# Reading the interface between a nanobody and a phage minor tail protein

The target is a minor tail protein from Anatolevirus, a component of a bacteriophage's tail; the chain shown may be one domain of it. The binder is a nanobody, a single antibody domain that reaches its target mainly through three loops, CDR1, CDR2 and CDR3. Both chains are numbered sequentially from their first residue, so the numbers do not follow an antibody scheme.

Target sequence: MTISAKPAIIFADIVLSVGRETRIGFRLFDRERTPIDVSGARASITVTDRHKALLLTAEGVAQDNTVMFFLESPQTVPDVGEYVATIDQNPFNQPRVAQGLVRFDRTATR

Starting nanobody: EVQLQASGGGLVQPGGSLRLSCAASGIDFGTMDVSWYRQAPGKQREVVATITSGGSISYQDSVEGRFTISRDMAKNTVYLQMNSLKPEDTAVYFCNAEYGYGSGVLYWGQGTQVTVSS

The two are predicted to dock like this:
């Protein structure tokens, strides 16, 4: 197992580009603000509307103290959703590492 | 649309110079810490230089004195001036942006290839 400490949960809102890929990451620390090495861990994120209907899910890439996600938003989404990101050490220990609201940005310059 | 795009890479001889640009849309670099990262084939990504929202600058030891990070707030752009380039600087360079150190949320974009060889 590559994770030896429980990450402090990040509560933060994020922005996803509608119909596009957004590259977003979470930098993880324990409650004492020590970086947590999550290299090799499985990471996942789930995005829902405000009624818990699934909008997207993705697996992430974990390196050093960061998990990175490549999130491709569907074209049809509400203005605001919710997300939860987790790290998976085994089927019985999948702590949350981040959660919050998702704002779906429809303003495109292309 | 939230986008970060690094540009300015290329092929250069040892001892040469390049200037990289990281331009952002959909986010404001003025309130964020911006870092340049690089990743060589088969190696892990590493931080090269950081400029904080407050203006503090730091460098990886191997590039200090050769690389200079700077920010143009009016253009929402961060630069990396790379001088005295060495073959070991060969990598894909990209930037990311984070709301203050320790905030936990960051955005990152596509990179630009820098190749230093004879």
């Amino acid at each position: 197992m590559t994770i030896s400490a429980k990450p402090a949960i990040i509560f933060a809102d994020i922005v996803l580009s509608v119909g596009r890929e957004t590259r977003i990451g979470f930098r993880l620390f324990d409650r004492e603000r020590t970086p947590i090495d999550v290299s090799g861990a499985r990471a996942s994120i789930t995005v829902t509307d405000r009624h818990k209907a699934l909008l997207l899910t993705a697996e992430g890439v974990a390196q050093d103290n960061t998990v990175m996600f490549f999130l491709e938003s569907p074209q049809t989404v509400p203005d605001v959703g919710e997300y939860v990101a987790t790290i998976d050490q085994n089927p019985f220990n999948q702590p949350r590492v981040a959660q919050g609201l998702v704002r779906f940005d429809r303003t495109a310059t292309r | 649309e939230v986008q970060l795009q690094a540009s300015g890479g290329g092929l250069v001889q040892p001892g040469g110079s390049l200037r990289l640009s990281c331009a952002a849309s959909g986010i404001d670099f003025g309130t964020m810490d911006v870092s340049w990262y690089r990743q060589a084939p088969g190696k892990q990504r590493e931080v090269v230089a950081t400029i904080t929202s407050g203006g503090s600058i730091s460098y990886q030891d191997s590039v200090e004195g050769r690389f200079t990070i700077s920010r143009d707030m009016a253009k929402n752009t961060v630069y990396l001036q790379m001088n005295s380039l060495k073959p070991e600087d060969t990598a894909v360079y990209f930037c990311n942006a984070e709301y203050g150190y320790g905030s936990g949320v960051l955005y990152w974009g596509q990179g630009t290839q820098v190749t230093v060889s004879s």

The site is largely a strand of the target running from V15 to R27, with M68 and F70 beside it. It mixes greasy side chains (I24, F26, M68, F70) with positive ones (R20, R23, R27). In the starting design, the binder's CDR3 lies along this strand: G104, L106 and W108 share backbone-to-backbone hydrogen bonds with the target's R27, G25 and R23. The binder's E98 forms a salt bridge with R27, and its E1 forms another with R20.

All structures and all effects on binding described here are computed predictions; none has been measured.

Each candidate below changes the working design, the best one so far, and replaces it only if binding is predicted to improve.

## CDR2, CDR1 and the glycine at position 104

What does a negative charge do in CDR2? The first candidate carries G to D at position 54. The glycine has no steady contact with the target.

Prediction: the substitution is expected to leave binding about where it was, and the working design stays. D54 finds no steady contact either. A charge probably matters little where no partner is in reach.

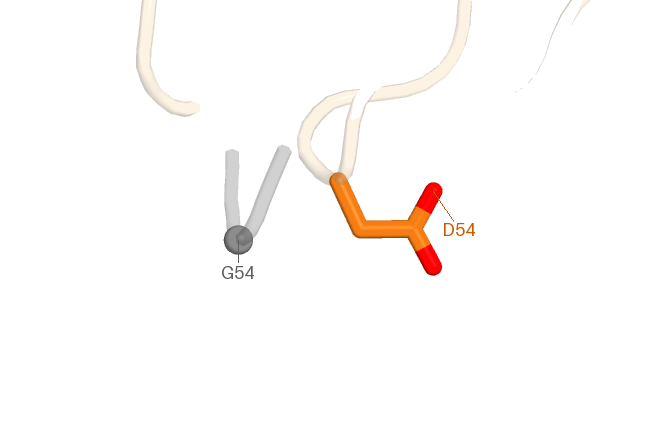
G to D at position 54, with the old side chain in gray and the new one in orange; no target residue (blue) is close enough to be drawn. Here and below, any dashes link polar atoms that lie close in one sampled model; some don't hold up in repeat predictions, and the text doesn't count them.

Can the backbone pairing in CDR3 accept a small side chain? This candidate has G to S at position 104, where the glycine shares a backbone-to-backbone hydrogen bond with the target's R27.

Prediction: the substitution is predicted to diminish binding, so G104 remains. The model gives no trustworthy placement for S104, and the contacts cannot explain the loss. One possibility is that even a small side chain is unwelcome here.

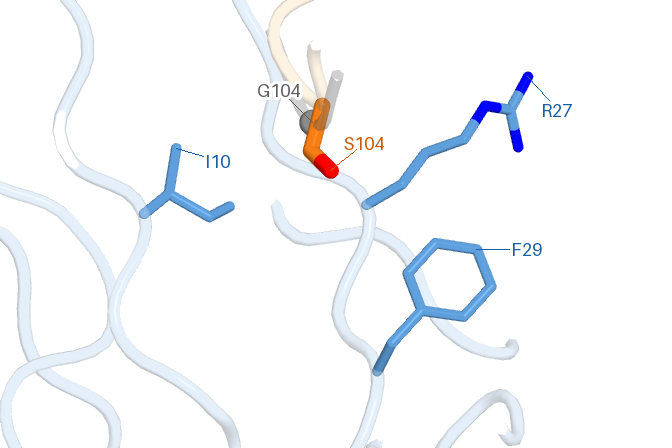
G to S at position 104, with the target's I10, R27 and F29.

Does the greasy residue in CDR1 need its ring? The next candidate tries F to L at position 29. The phenylalanine has no steady contact with the target.

Prediction: binding is expected to hold roughly level, and the working design is unchanged. L29 also lacks a steady contact, although E98 elsewhere no longer packs against R27. Swapping one greasy residue for another away from the target plausibly costs little.

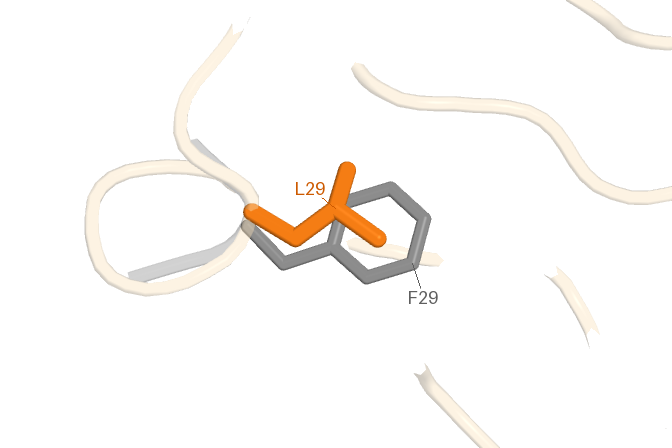
F to L at position 29; no target residue is close enough to be drawn.

What if the charge sits slightly further along CDR2? Here the substitution is S to D at position 56, and the serine makes no steady contact.

Prediction: no real change in binding is expected, and S56 stays. D56 does not reach the target steadily, so its charge probably has nothing to act on, as with D54.

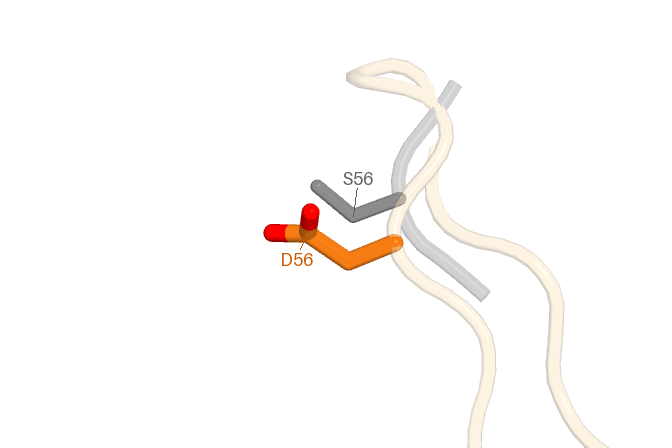
S to D at position 56; no target residue is close enough to be drawn.

## The side chains at positions 105, 106 and 107

Would a larger ring fill the greasy patch better? One candidate combines G to D at position 54, I to T at position 57 and L to W at position 106. In CDR2, G54 and I57 lack steady contacts. In CDR3, L106 packs against the target's G25, R27 and M68 and pairs with G25 through its backbone.

Prediction: the trio is predicted to diminish binding, and none of it is kept. No reliable pose emerges for the new residues. G54D alone looked neutral, so suspicion falls on the other two or on the combination. The bulk of W106 may be a problem, but this candidate does not isolate it.

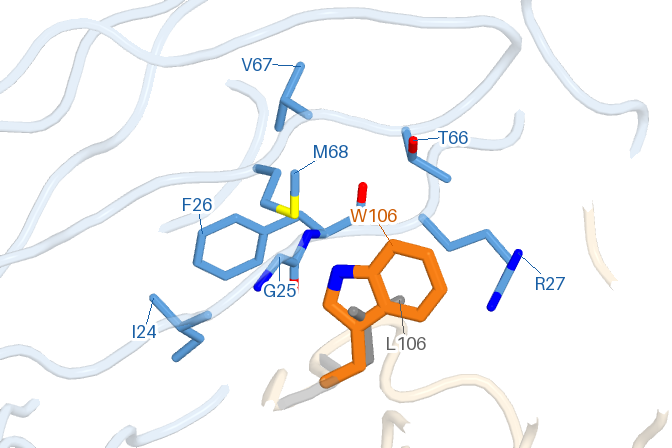
L to W at position 106, with the target's I24, G25, F26, R27, T66, V67 and M68.

Is Y107 there for its ring alone? The next candidate makes it Y to W at position 107. The tyrosine packs against the target's T22 and I24, and its side chain hydrogen-bonds to the backbone of V15.

Prediction: this substitution is predicted to diminish binding, and the tyrosine stays. The modelled placement of W107 is too uncertain to read contacts from. Tryptophan keeps an aromatic character but is larger and lacks tyrosine's hydroxyl, which may be why it falls short.

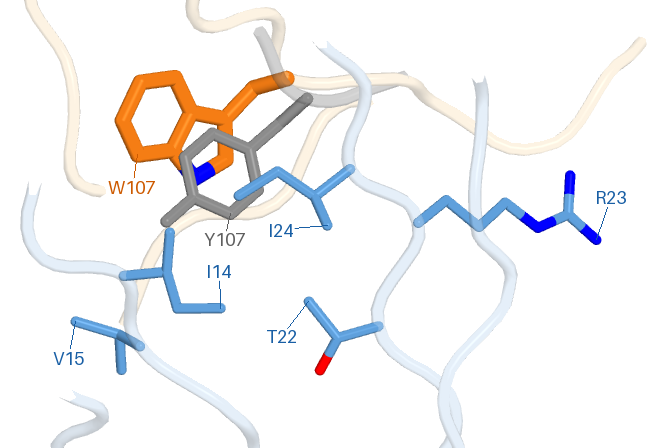
Y to W at position 107, with the target's I14, V15, T22, R23 and I24.

Does tryptophan at 106 fare differently in other company? This candidate joins S to A at position 53, G to D at position 54 and L to W at position 106. S53 and G54 have no steady contacts, while L106 has the packing and pairing already described.

Prediction: the combination is predicted to diminish binding, and the working design stands. Again the pose cannot be trusted. W106 is now common to two losing sets, which makes its size a reasonable suspect, but it has never been tried alone.

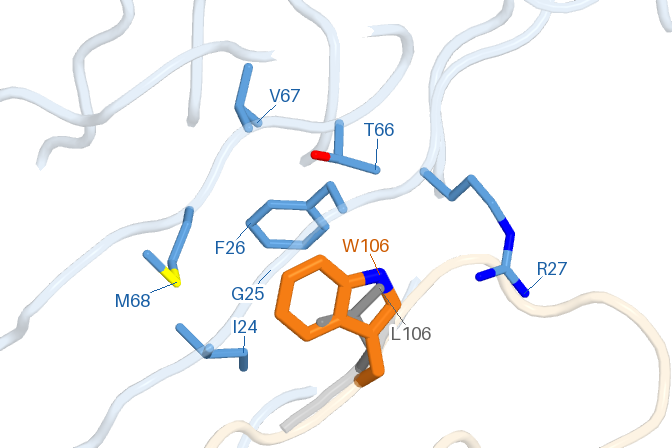
L to W at position 106, with the target's I24, G25, F26, R27, T66, V67 and M68.

What about phenylalanine, a ring smaller than tryptophan's? The candidate has S to T at position 103, V to F at position 105 and L to F at position 106. S103 only grazes the target's I10, V105 packs against I24 and F26, and L106 sits against G25, R27 and M68.

Prediction: together, the three are predicted to boost binding by a large margin, and all three enter the working design. T103 still only grazes I10. F105 adds A12 and I14 to its contacts; F106 adds F26 and T66 and keeps its pairing with G25. R45 and W108 gain hydrogen bonds, while G109 loses one to R23. Broader greasy packing is the likely benefit, though the credit cannot yet be divided.

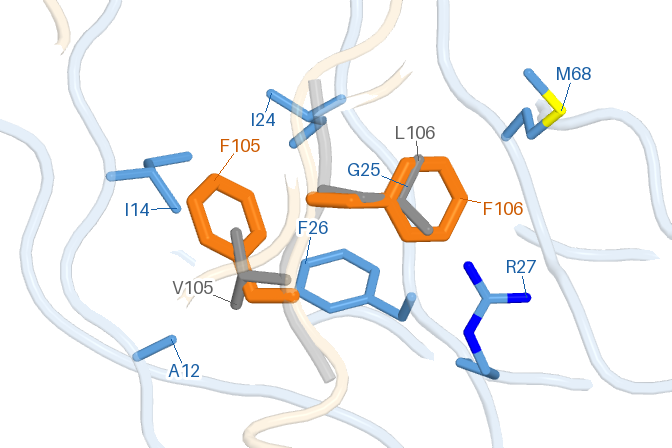
L to F at position 106 and V to F at position 105, with the target's A12, I14, I24, G25, F26, R27 and M68.

Would a hydroxyl on the new ring at 106 find a use? This candidate carries F to Y at position 106. F106 packs against the target's G25, F26, R27, T66 and M68.

Prediction: the substitution is predicted to diminish binding, and F106 is retained. Y106 keeps most of the packing and the backbone pairing but loses T66. W108 also loses a hydrogen bond to the backbone of F69, while Q110 gains packing on R23. A polar hydroxyl probably sits poorly among greasy neighbours.

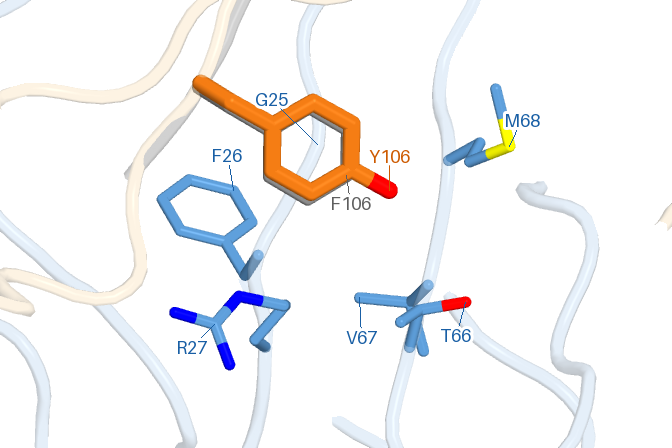
F to Y at position 106, with the target's G25, F26, R27, T66, V67 and M68.

Does the other phenylalanine earn its place? The next candidate returns F to V at position 105, leaving T103 and F106 alone. F105 touches the target's A12, I14, I24 and F26.

Prediction: this reversal is predicted to boost binding strongly, and it becomes the working design. V105 touches only I24 and F26, and Q44 and R45 let go of Q63. In exchange, Y99 packs against A12 and its side chain hydrogen-bonds to the backbone of D13, and V2 packs against T22. The smaller side chain may leave room for Y99 at A12.

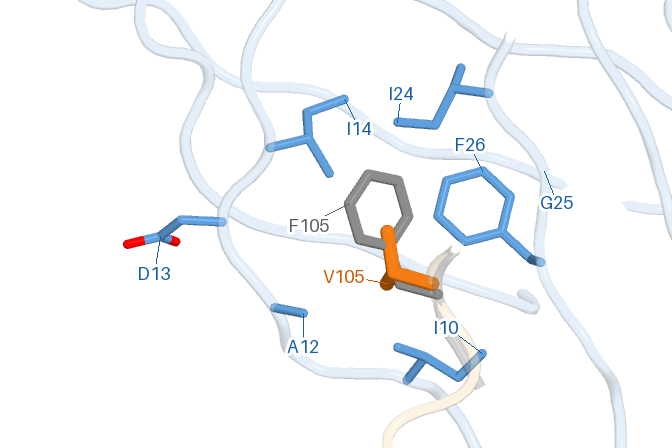
F to V at position 105, with the target's I10, A12, D13, I14, I24, G25 and F26.

## CDR3 from E98 to Y107

How much can be trimmed from CDR3 at once? One candidate makes E to D at position 98, Y to F at position 99 and Y to S at position 107. E98 holds R27 by a salt bridge, Y99 reaches A12 and D13, and Y107 touches V15, T22 and I24.

Prediction: the set is predicted to diminish binding severely, and nothing is carried forward. With no dependable pose, the share of each substitution is unknown. D98 keeps the charge on a shorter side chain, F99 loses a hydroxyl and S107 loses a ring, so any of them could contribute.

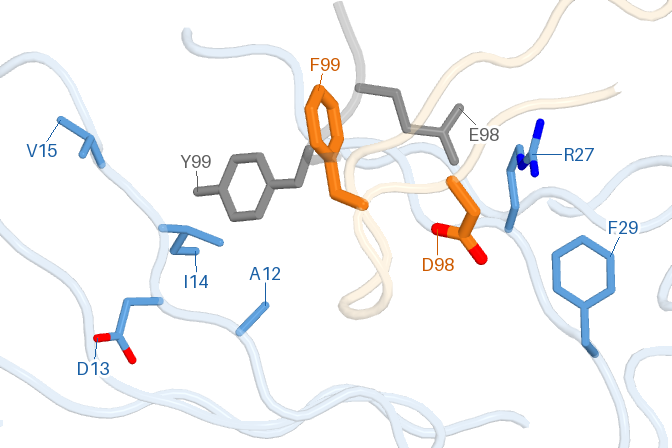
Y to F at position 99 and E to D at position 98, with the target's A12, D13, I14, V15, R27 and F29.

If serine fails at 104, could a large aromatic do better by making contacts of its own? The substitution is G to Y at position 104, where the glycine offers only its backbone bond to R27.

Prediction: it is predicted to diminish binding by a large margin, so glycine stays. Y104 keeps that bond and packs against I10, R27 and F29, and Q44 regains Q63. Yet Y99 loses A12 and D13, and V2 loses T22. The added bulk probably costs more than its contacts return.

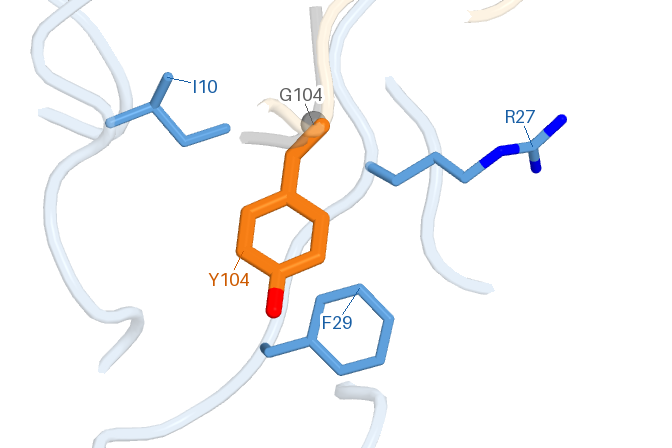
G to Y at position 104, with the target's I10, R27 and F29.

Can a small greasy residue replace the tyrosine at 107? This candidate has Y to V at position 107, giving up a side chain that packs against T22 and I24 and hydrogen-bonds to V15's backbone.

Prediction: binding is predicted to diminish greatly, and Y107 remains. V107 merely grazes R23 and I24. V105 loses its packing on I24, and G102 its backbone hydrogen bond to R33. Valine has neither ring nor hydroxyl, which likely accounts for much of the loss.

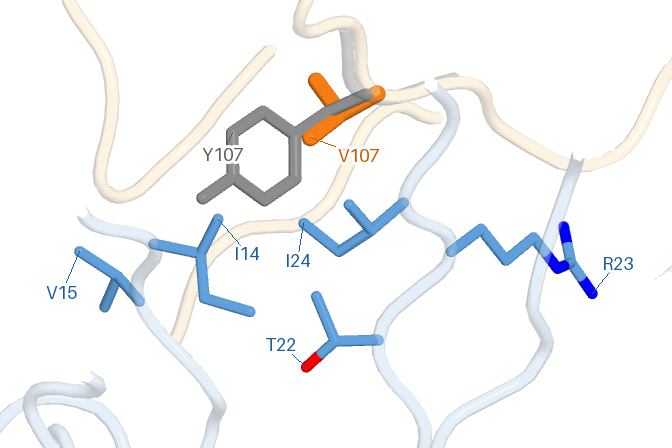
Y to V at position 107, with the target's I14, V15, T22, R23 and I24.

What happens when three neighbours change together? The candidate combines V to L at position 105, F to V at position 106 and Y to R at position 107. These residues cover I24 and F26, the patch around M68, and V15 with T22, respectively.

Prediction: the trio is predicted to diminish binding by a wide margin, and the working design holds. The pose is unreliable and the effects cannot be separated. A positive R107 close to the target's R23 is one plausible difficulty.

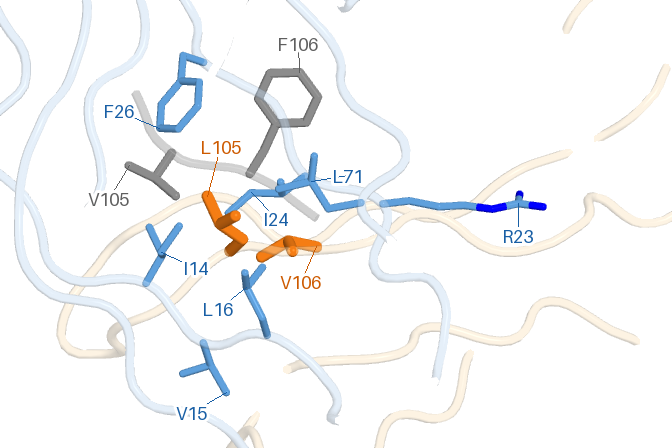
F to V at position 106 and V to L at position 105, the variant laid onto the earlier design's pose, with the target's I14, V15, L16, R23, I24, F26 and L71.

## Glycines at positions 26 and 102

Can CDR1 gain a salt bridge? The substitution is G to R at position 26, where the glycine just grazes the target's V15, R103 and D105.

Prediction: it is predicted to diminish binding heavily, and G26 stays. R26 does form a salt bridge with D105, but Y99 loses A12 and D13, and G102 loses R33. A long, positive side chain near R103 may disturb more than it secures.

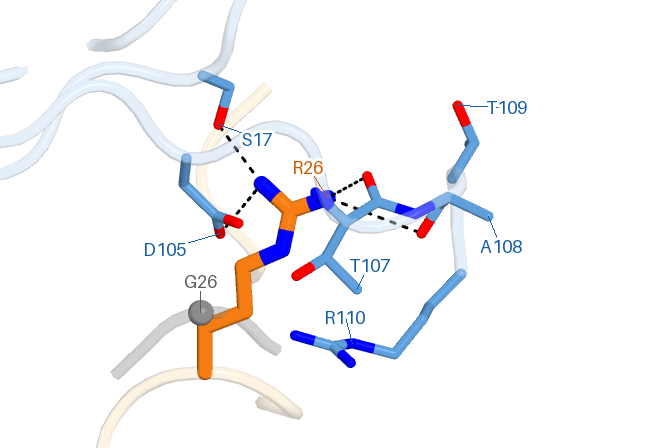
G to R at position 26, with the target's S17, D105, T107, A108, T109 and R110.

Could an aromatic side chain help at the near end of CDR3? This candidate has G to Y at position 102, whose glycine makes a backbone hydrogen bond to the target's R33.

Prediction: the substitution is predicted to diminish binding by a large margin, and glycine is kept. Y102 has no steady contact and the bond to R33 is gone. E1 gains S17, and Q44 and R45 pack on Q63, but Y99 and V2 lose their contacts with A12, D13 and T22. The bulk probably does not fit here.

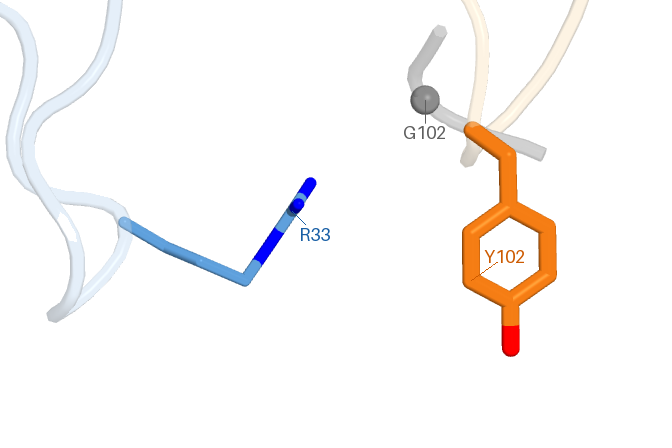
G to Y at position 102, with the target's R33.

The best design overall is therefore the one with V restored at position 105. It differs from the start by S to T at position 103 and L to F at position 106, and is predicted to bind far better.

Final design: EVQLQASGGGLVQPGGSLRLSCAASGIDFGTMDVSWYRQAPGKQREVVATITSGGSISYQDSVEGRFTISRDMAKNTVYLQMNSLKPEDTAVYFCNAEYGYGTGVFYWGQGTQVTVSS

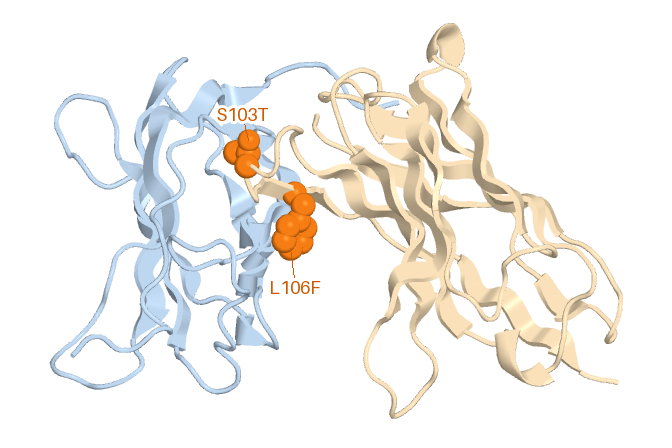
The whole final complex, with the target in pale blue, the binder in pale orange, and the side chains that differ from the start as orange spheres.

## What this target wants from a binder

The predictions favor a CDR3 that lies along the target's R23 to R27 strand and keeps its backbone pairing. At position 106 they favor phenylalanine, a greasy ring against F26 and M68; tyrosine is predicted to be worse, and tryptophan appears only in losing combinations. L106F arrives with S103T, so the gain cannot be assigned to it with certainty. At 105, valine is favored over phenylalanine in the current setting, which coincides with Y99 reaching A12 and D13.

Position 107 wants tyrosine, with both ring and hydroxyl: tryptophan and valine each lose out alone, and serine and arginine do so in company. Glycine is favored at 26, 102 and 104, where every larger residue tried is predicted to hurt, even when it adds contacts. The negative charge of E98 suits R27, though its exact length is untested in isolation. E1 similarly suits R20, but no candidate tests it.

Aspartate at 54 or 56 appears neutral, so CDR2 offers little leverage from these changes. Above all, a new contact is worth having only if the established ones survive it.